User: The target is an IraD/Gp25-like domain-containing protein from Methylococcaceae.

Target sequence: MSLLNILSAYDEKDDTDDIGDIIDNLNNILNSKQGYSYFLQNFGIPDYNHISSREIIAQAVIHDVRENIENFEPRVKLLDIVELNDDALFRLSFRIDCVVRKNARSLSMYLDPLQERYHVSSI

Starting minibinder: SMMKRYWRRRLLKVFIKVERLRGYSEKQIREDVRQANEILDKKTWRAVRALFYIIYDILEELEQ

Predicted structure:
Amino acid sequence: MSLLNILSAYDEKDDTDDIGDIIDNLNNILNSKQGYSYFLQNFGIPDYNHISSREIIAQAVIHDVRENIENFEPRVKLLDIVELNDDALFRLSFRIDCVVRKNARSLSMYLDPLQERYHVSSI
Amino acid sequence: SMMKRYWRRRLLKVFIKVERLRGYSEKQIREDVRQANEILDKKTWRAVRALFYIIYDILEELEQ
Repeated sequence: MSLLNILSAYDEKDDTDDIGDIIDNLNNILNSKQGYSYFLQNFGIPDYNHISSREIIAQAVIHDVRENIENFEPRVKLLDIVELNDDALFRLSFRIDCVVRKNARSLSMYLDPLQERYHVSSI
Repeated sequence: SMMKRYWRRRLLKVFIKVERLRGYSEKQIREDVRQANEILDKKTWRAVRALFYIIYDILEELEQ
């Protein structure tokens, strides 16, 4: 399908509130793979398959996620990203502390290493 | 709006990259960008952002 047809045919899905829309955008950003072409600086998340240390991966995730939130979701004022000691043995879990529309909020983020998928949700 | 201009710029970069990978001539790409801008003028900024992600997914598939 041509790209012009895709642009023309898109129907906006409306009625998501701002918080829901922000969470949707964060999930879109964090599940976009960083490209080598450099035409979009810092958009997306690189793979970490070359890193064997869980601690180093977690720090890289914190850095790359911060960069992407700051550059691609301006409605969020990022305060901190903290790794959690999660007893789920096969994923990395984080809390994102931020301000949205003047309200302090915390979001949950985890990385599923089997599918290399990020999952962001409220609370 | 500022958000629409922001996301349109990013969308058009991915749009052009996909057309180049699909083998379009530079002449055709310029015309397609002109038409894309006309279409995007009628969209909300959230629609433009959503279209960016749709086209970025196409780029990821092409780069596999």

Model: All structures and binding changes here are computed predictions, not measurements.

User: The first trial edits the binder with F15I, D32G, A36R and Y56D. Is it worth pursuing?

Model: No, it is predicted to bind far worse. Originally, F15 rests on target L3, L4 and L7, with D32 against L4 and A36 grazing that patch. Binder Y56 covers target S32, L40 and F43 and hydrogen-bonds to the K33 backbone. The variant cannot be placed reliably. Losing two aromatic rings may be responsible, but no edit is isolated. The starting design remains the baseline.

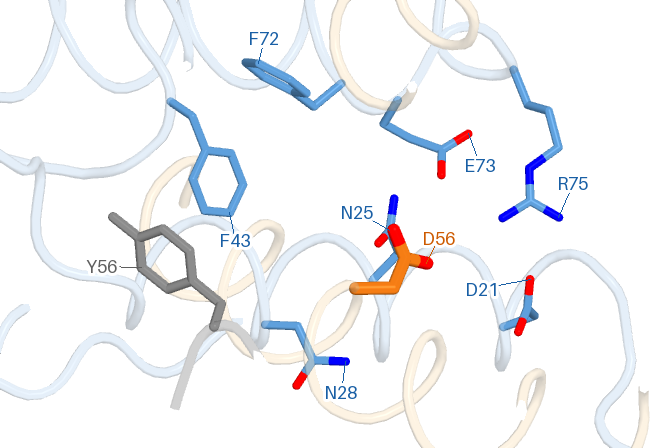
Y56D is overlaid near target N25, N28 and F43, with the old side chain gray, the new one orange and target residues blue. Only one of the repeated predictions is pictured each time, with dashes for its possible hydrogen bonds; the description keeps to bonds found in a majority of the models.

User: What is the expected effect of R46N?

Model: It is expected to diminish binding. R46, in helix 3, forms salt bridges with target D18 and D21, whereas the short, neutral asparagine only grazes D15 and D21. Hydrogen bonds to the target K33 backbone also disappear. This acidic patch probably favors a long, positive side chain.

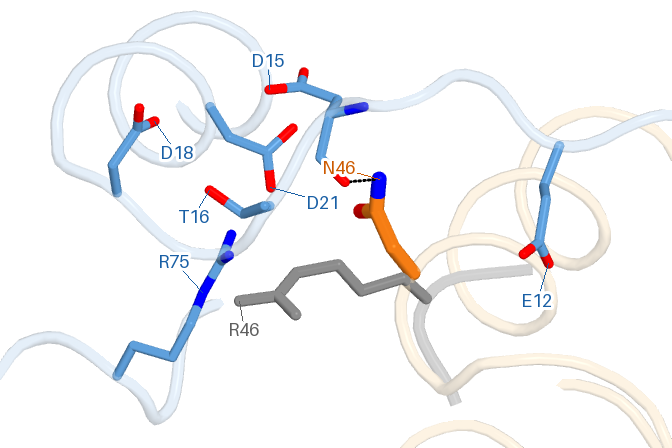
R46N is shown with target D15, D18 and D21.

User: K17Y would impair recognition of the target. True?

Model: Not true; predicted recognition improves, and K17Y joins the baseline. In helix 1, the lysine brushes target S37, while the tyrosine brushes target F39. Elsewhere, binder M3 gains contact with target R75, and E63 hydrogen-bonds to the target Y36 backbone. An aromatic neighbor may suit F39, though so light a contact hardly explains the gain.

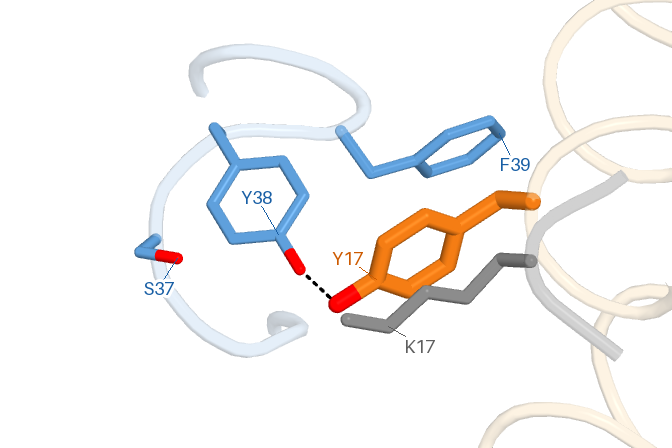
K17Y is shown with target S37, Y38 and F39.

User: Is combining Y6S, W7V, Q35L and R46H worthwhile?

Model: No, modelled binding is far worse, with no dependable pose. In the baseline, Y6 hydrogen-bonds to the target N71 backbone, W7 and Q35 lean on target F72 and L4 respectively, and R46 pairs with target aspartates. Losing the arginine plausibly contributes, given R46N.

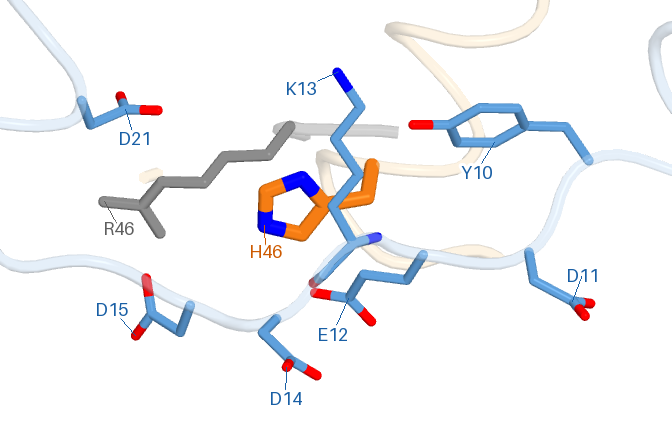
R46H is overlaid near target D14, D15 and D21.

User: What should Y53D do to binding?

Model: It is expected to weaken it greatly. Y53, in helix 3, hydrogen-bonds to target N25 and lies against N28, I29 and F43. Aspartate keeps no stable contact, and the binder shifts, losing its hold on target N71 and F72. A small charged group apparently cannot replace the ring on this partly nonpolar surface.

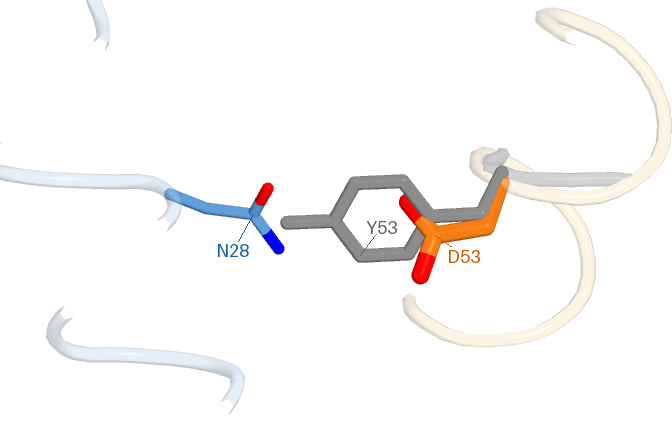
Y53D is overlaid near target N28.

User: Would L59E impair recognition?

Model: Yes, severely, according to the prediction. L59, in helix 3, has no consistent target contact in this baseline. Glutamate adds a hydrogen bond to target S37, but contacts with target F72, D15 and Y36 are lost elsewhere. A new hydrogen bond need not improve the whole interface.

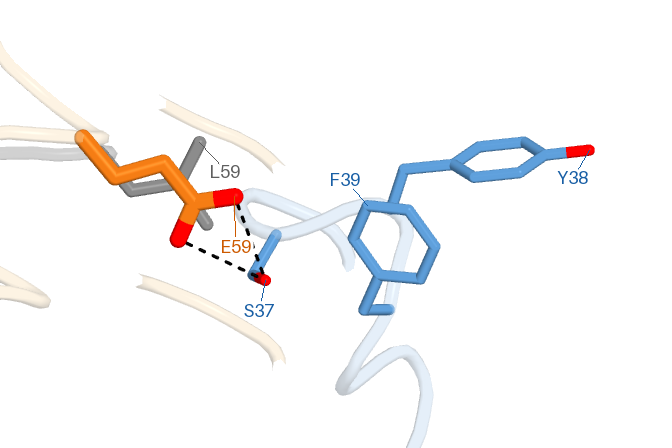
L59E is shown with target S37, Y38 and F39.

User: Is a variant with V14E, T44I, A50G and Y53F worth pursuing?

Model: No, it is predicted to bind far worse, and its placement is uncertain. V14E puts a charge beside target F39. T44I and Y53F remove hydroxyls from residues that hydrogen-bond to target E12 and N25, respectively. A50G removes a methyl against target Y10 and may loosen helix 3. Any of these could contribute.

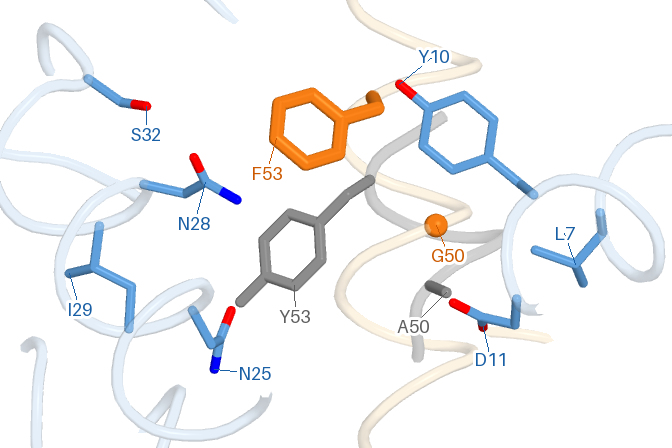
Y53F and A50G are shown with target Y10, N25, N28 and I29.

User: What effect is expected from K13R?

Model: A large drop in predicted binding. Binder K13, in helix 1, lies against target F39, and the arginine variant has no trustworthy pose. The charge is unchanged, so the broader tip may fit poorly, but the contacts don't establish why.

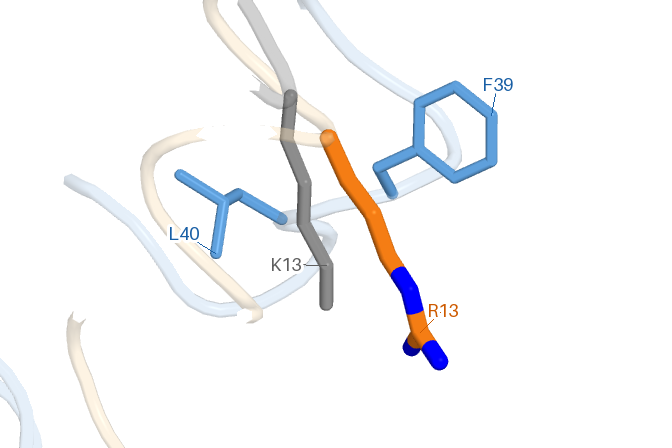
K13R is shown with target F39 and L40.

User: F15Y, V18A, L51F and I58L together would impair recognition. True?

Model: True, modelled recognition falls sharply, leaving no reliable pose. The original four residues face the nonpolar patch around target L3, L4, I6 and L7, with I58 only at its fringe. Changing their shapes together may spoil the fit.

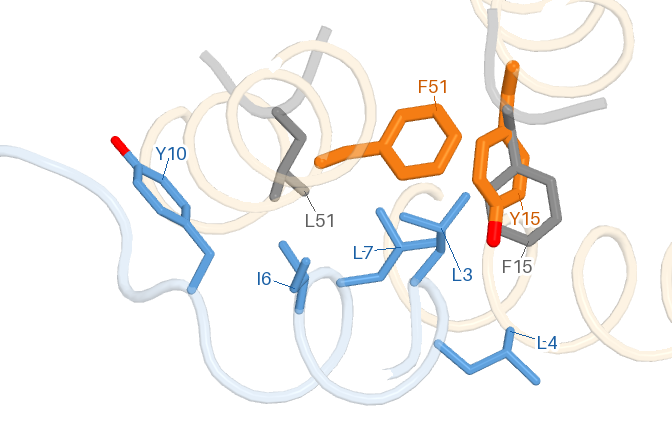
L51F and F15Y are overlaid near target L3, L4, I6, L7 and Y10.

User: Is L11E worth taking further?

Model: No, computed binding is far worse. L11, in helix 1, only brushes target L7, yet the glutamate variant cannot be placed with confidence. A charge is probably costly beside this leucine, even where direct contact is light.

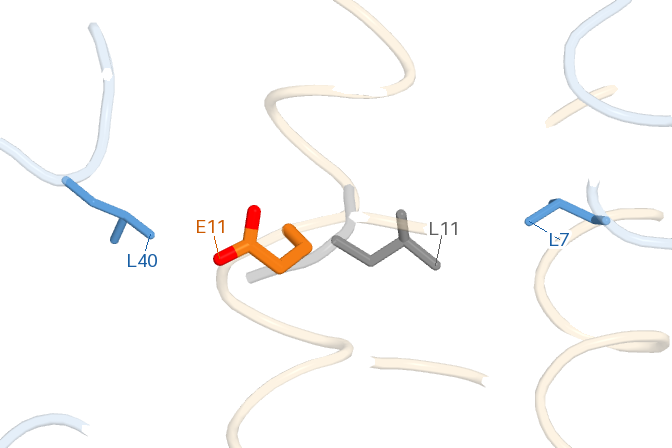
L11E is shown with target L7 and L40.

User: What is expected from Y6K, V14T, Y17K and Y56L?

Model: Much weaker predicted binding, with an uncertain pose. V14T and Y17K alter two light contacts with target F39, the latter undoing the earlier gain. Y6K replaces the tyrosine bonded to target N71. Leucine at 56 lacks the ring that covers target S32 and F43 and the hydroxyl to bond with the K33 and G35 backbone. Their effects cannot be separated.

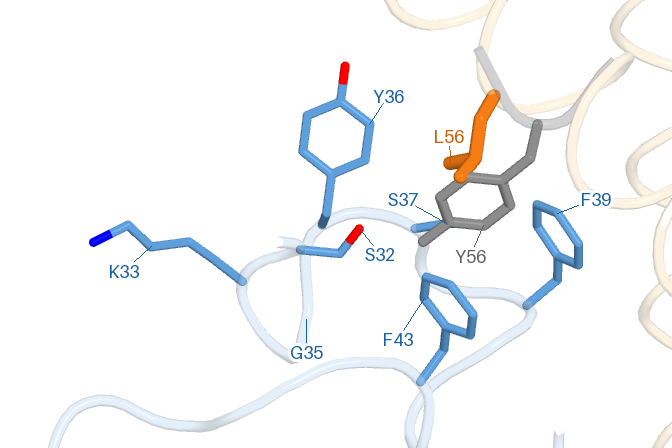
Y56L is shown with target S32, K33, G35 and F43.

User: Is it true that F52Y would harm recognition?

Model: Yes, the predicted harm is large. F52, in helix 3, sits against target F43, while tyrosine finds no lasting contact. The binder shifts, and helix 1 loses contacts with target N71, P74 and R75. The added hydroxyl seems ill suited to this nonpolar spot.

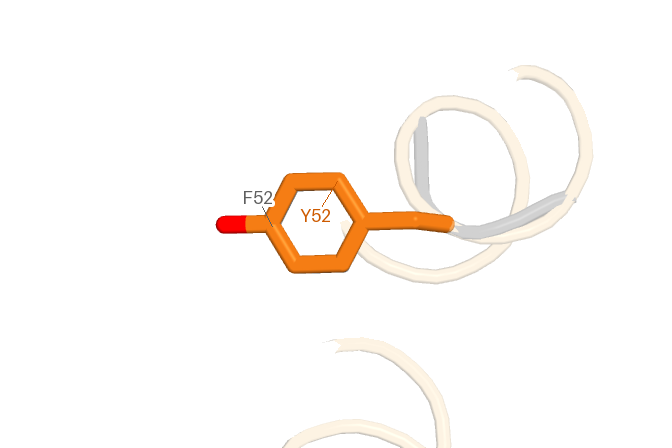
F52Y is shown in a close-up overlay.

User: Is the combination of V14I, E19R, K43M and E63D worth pursuing?

Model: Not for binding, which is predicted to be about the same, so the baseline stays. The pose is different, however. Binder position 14 moves from target F39 to L7, and 19 from L3 to F39. Loop position 43 trades backbone hydrogen bonds with target L7, S8 and Y10 for contact with F72, while 63 leaves target Y36 to graze L3 and L4. This says little about these edits in the original pose.

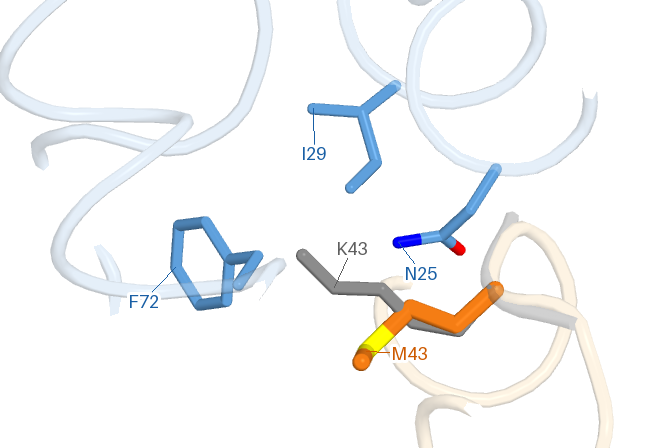
K43M is overlaid near target N25, I29 and F72.

User: How should L51D affect binding?

Model: It is expected to have essentially no effect, and is not kept. L51, in helix 3, touches target I6, L7 and Y10, while aspartate retains only L7. Binder I54 moves from target Y10 to I6, perhaps compensating, but the contacts don't really explain why a charge is tolerated.

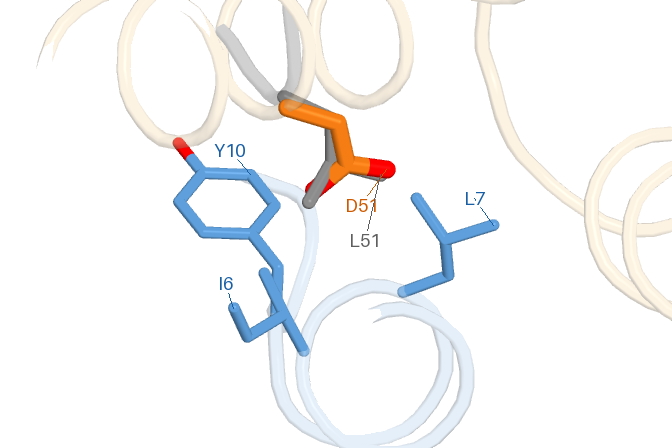
L51D is shown with target I6, L7 and Y10.

User: F15D, Y17R, L51M and E60L would impair recognition. True?

Model: True, predicted recognition is worse. Binder D15 merely grazes target L3, M51 keeps only target L7, and L60 loses the hydrogen bond to the target K33 backbone. Binder R17 does lie against target F39. Thinner packing on the target's leucines is one plausible cause.

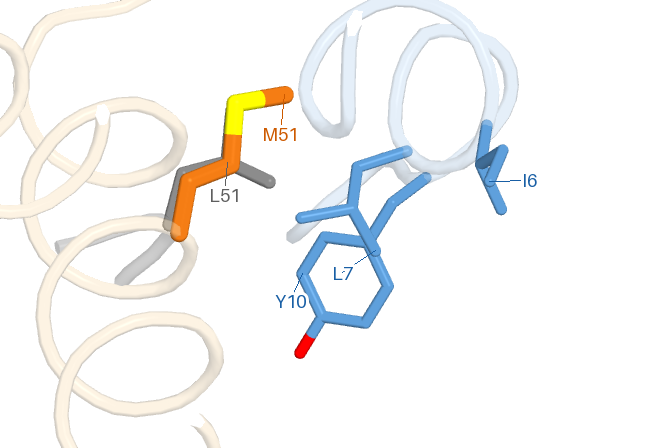
L51M is shown with target I6, L7 and Y10.

User: Is F15Y alone worth pursuing?

Model: No, it is predicted to bind far worse, with no credible pose. F15, in helix 1, nestles among target L3, L4 and L7, where a hydroxyl may be crowded or lack a partner. Polarity alone is a doubtful explanation, since the combination containing F15D suffers less.

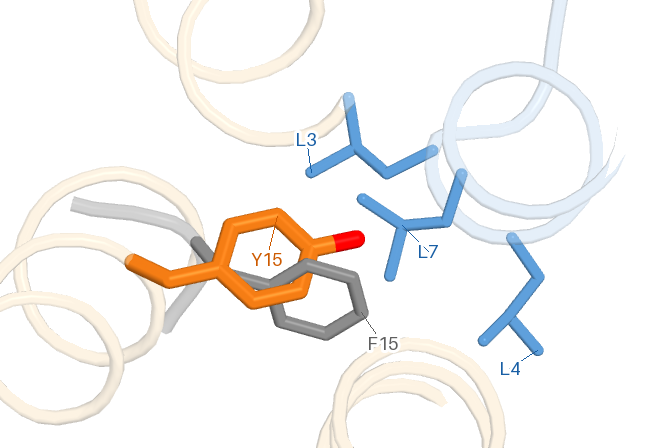
F15Y is overlaid near target L3, L4 and L7.

User: What is the expected effect of M3L, Y6N, A47Q and A50D?

Model: They are expected to enhance binding greatly, and all join the baseline. In helix 3, both alanines simply rest on target Y10. Their replacements keep that contact, while Q47 hydrogen-bonds to the target E12 backbone and D50 to Y10. D50 sits near the like charge of target D14, but binder R46 gains a salt bridge there, possibly offsetting it.

In helix 1, binder L3 only skims target P74, N6 loses the bond to target N71, and W7 leaves target F72. Binder T44 also releases target E12. The new polar contacts may outweigh these losses, though no single edit can be credited.

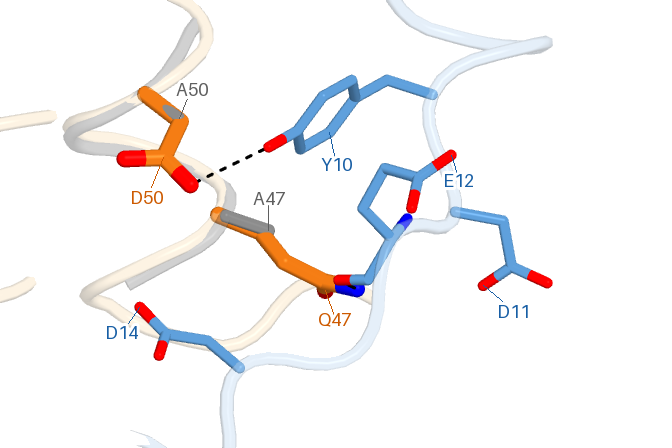
A47Q and A50D are shown with target Y10, E12 and D14.

User: Which design is best overall, and what does this target want?

Model: The best carries M3L, Y6N, K17Y, A47Q and A50D. It has a confidently modelled interface and is predicted to bind far better than the start.

Final sequence: SMLKRNWRRRLLKVFIYVERLRGYSEKQIREDVRQANEILDKKTWRQVRDLFYIIYDILEELEQ

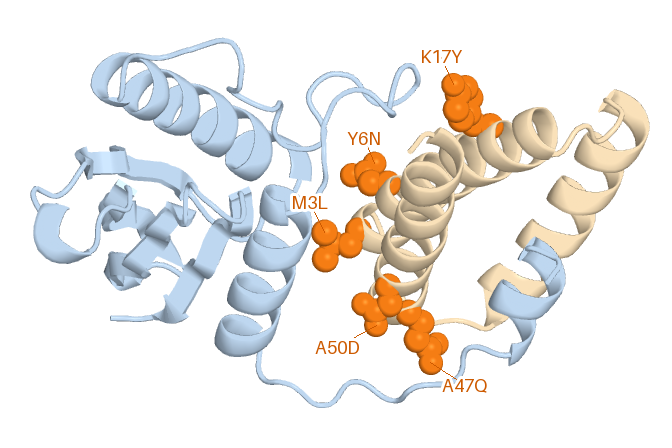
The final complex shows the target in pale blue, the binder in pale orange and the edited side chains as orange spheres.

The predictions favor nonpolar L11 and F15 against the target's L3, L4 and L7 patch, and aromatic F52, Y53 and Y56 around target F43, with the tyrosines also supplying hydrogen bonds. Beside target F39, they favor lysine at binder position 13 and tyrosine at 17. The target's aspartates suit arginine at 46, and hydrogen-bonding Q47 and D50 appear to suit target E12 and Y10, although they are only tried together.

Binder position 51 tolerates aspartate, and the original contacts at 3 and 6 can be given up in the final combination. The predictions disfavor acidic residues at 11, 53 and 59, removing the charge at 46, and even the seemingly mild edits K13R, F15Y and F52Y.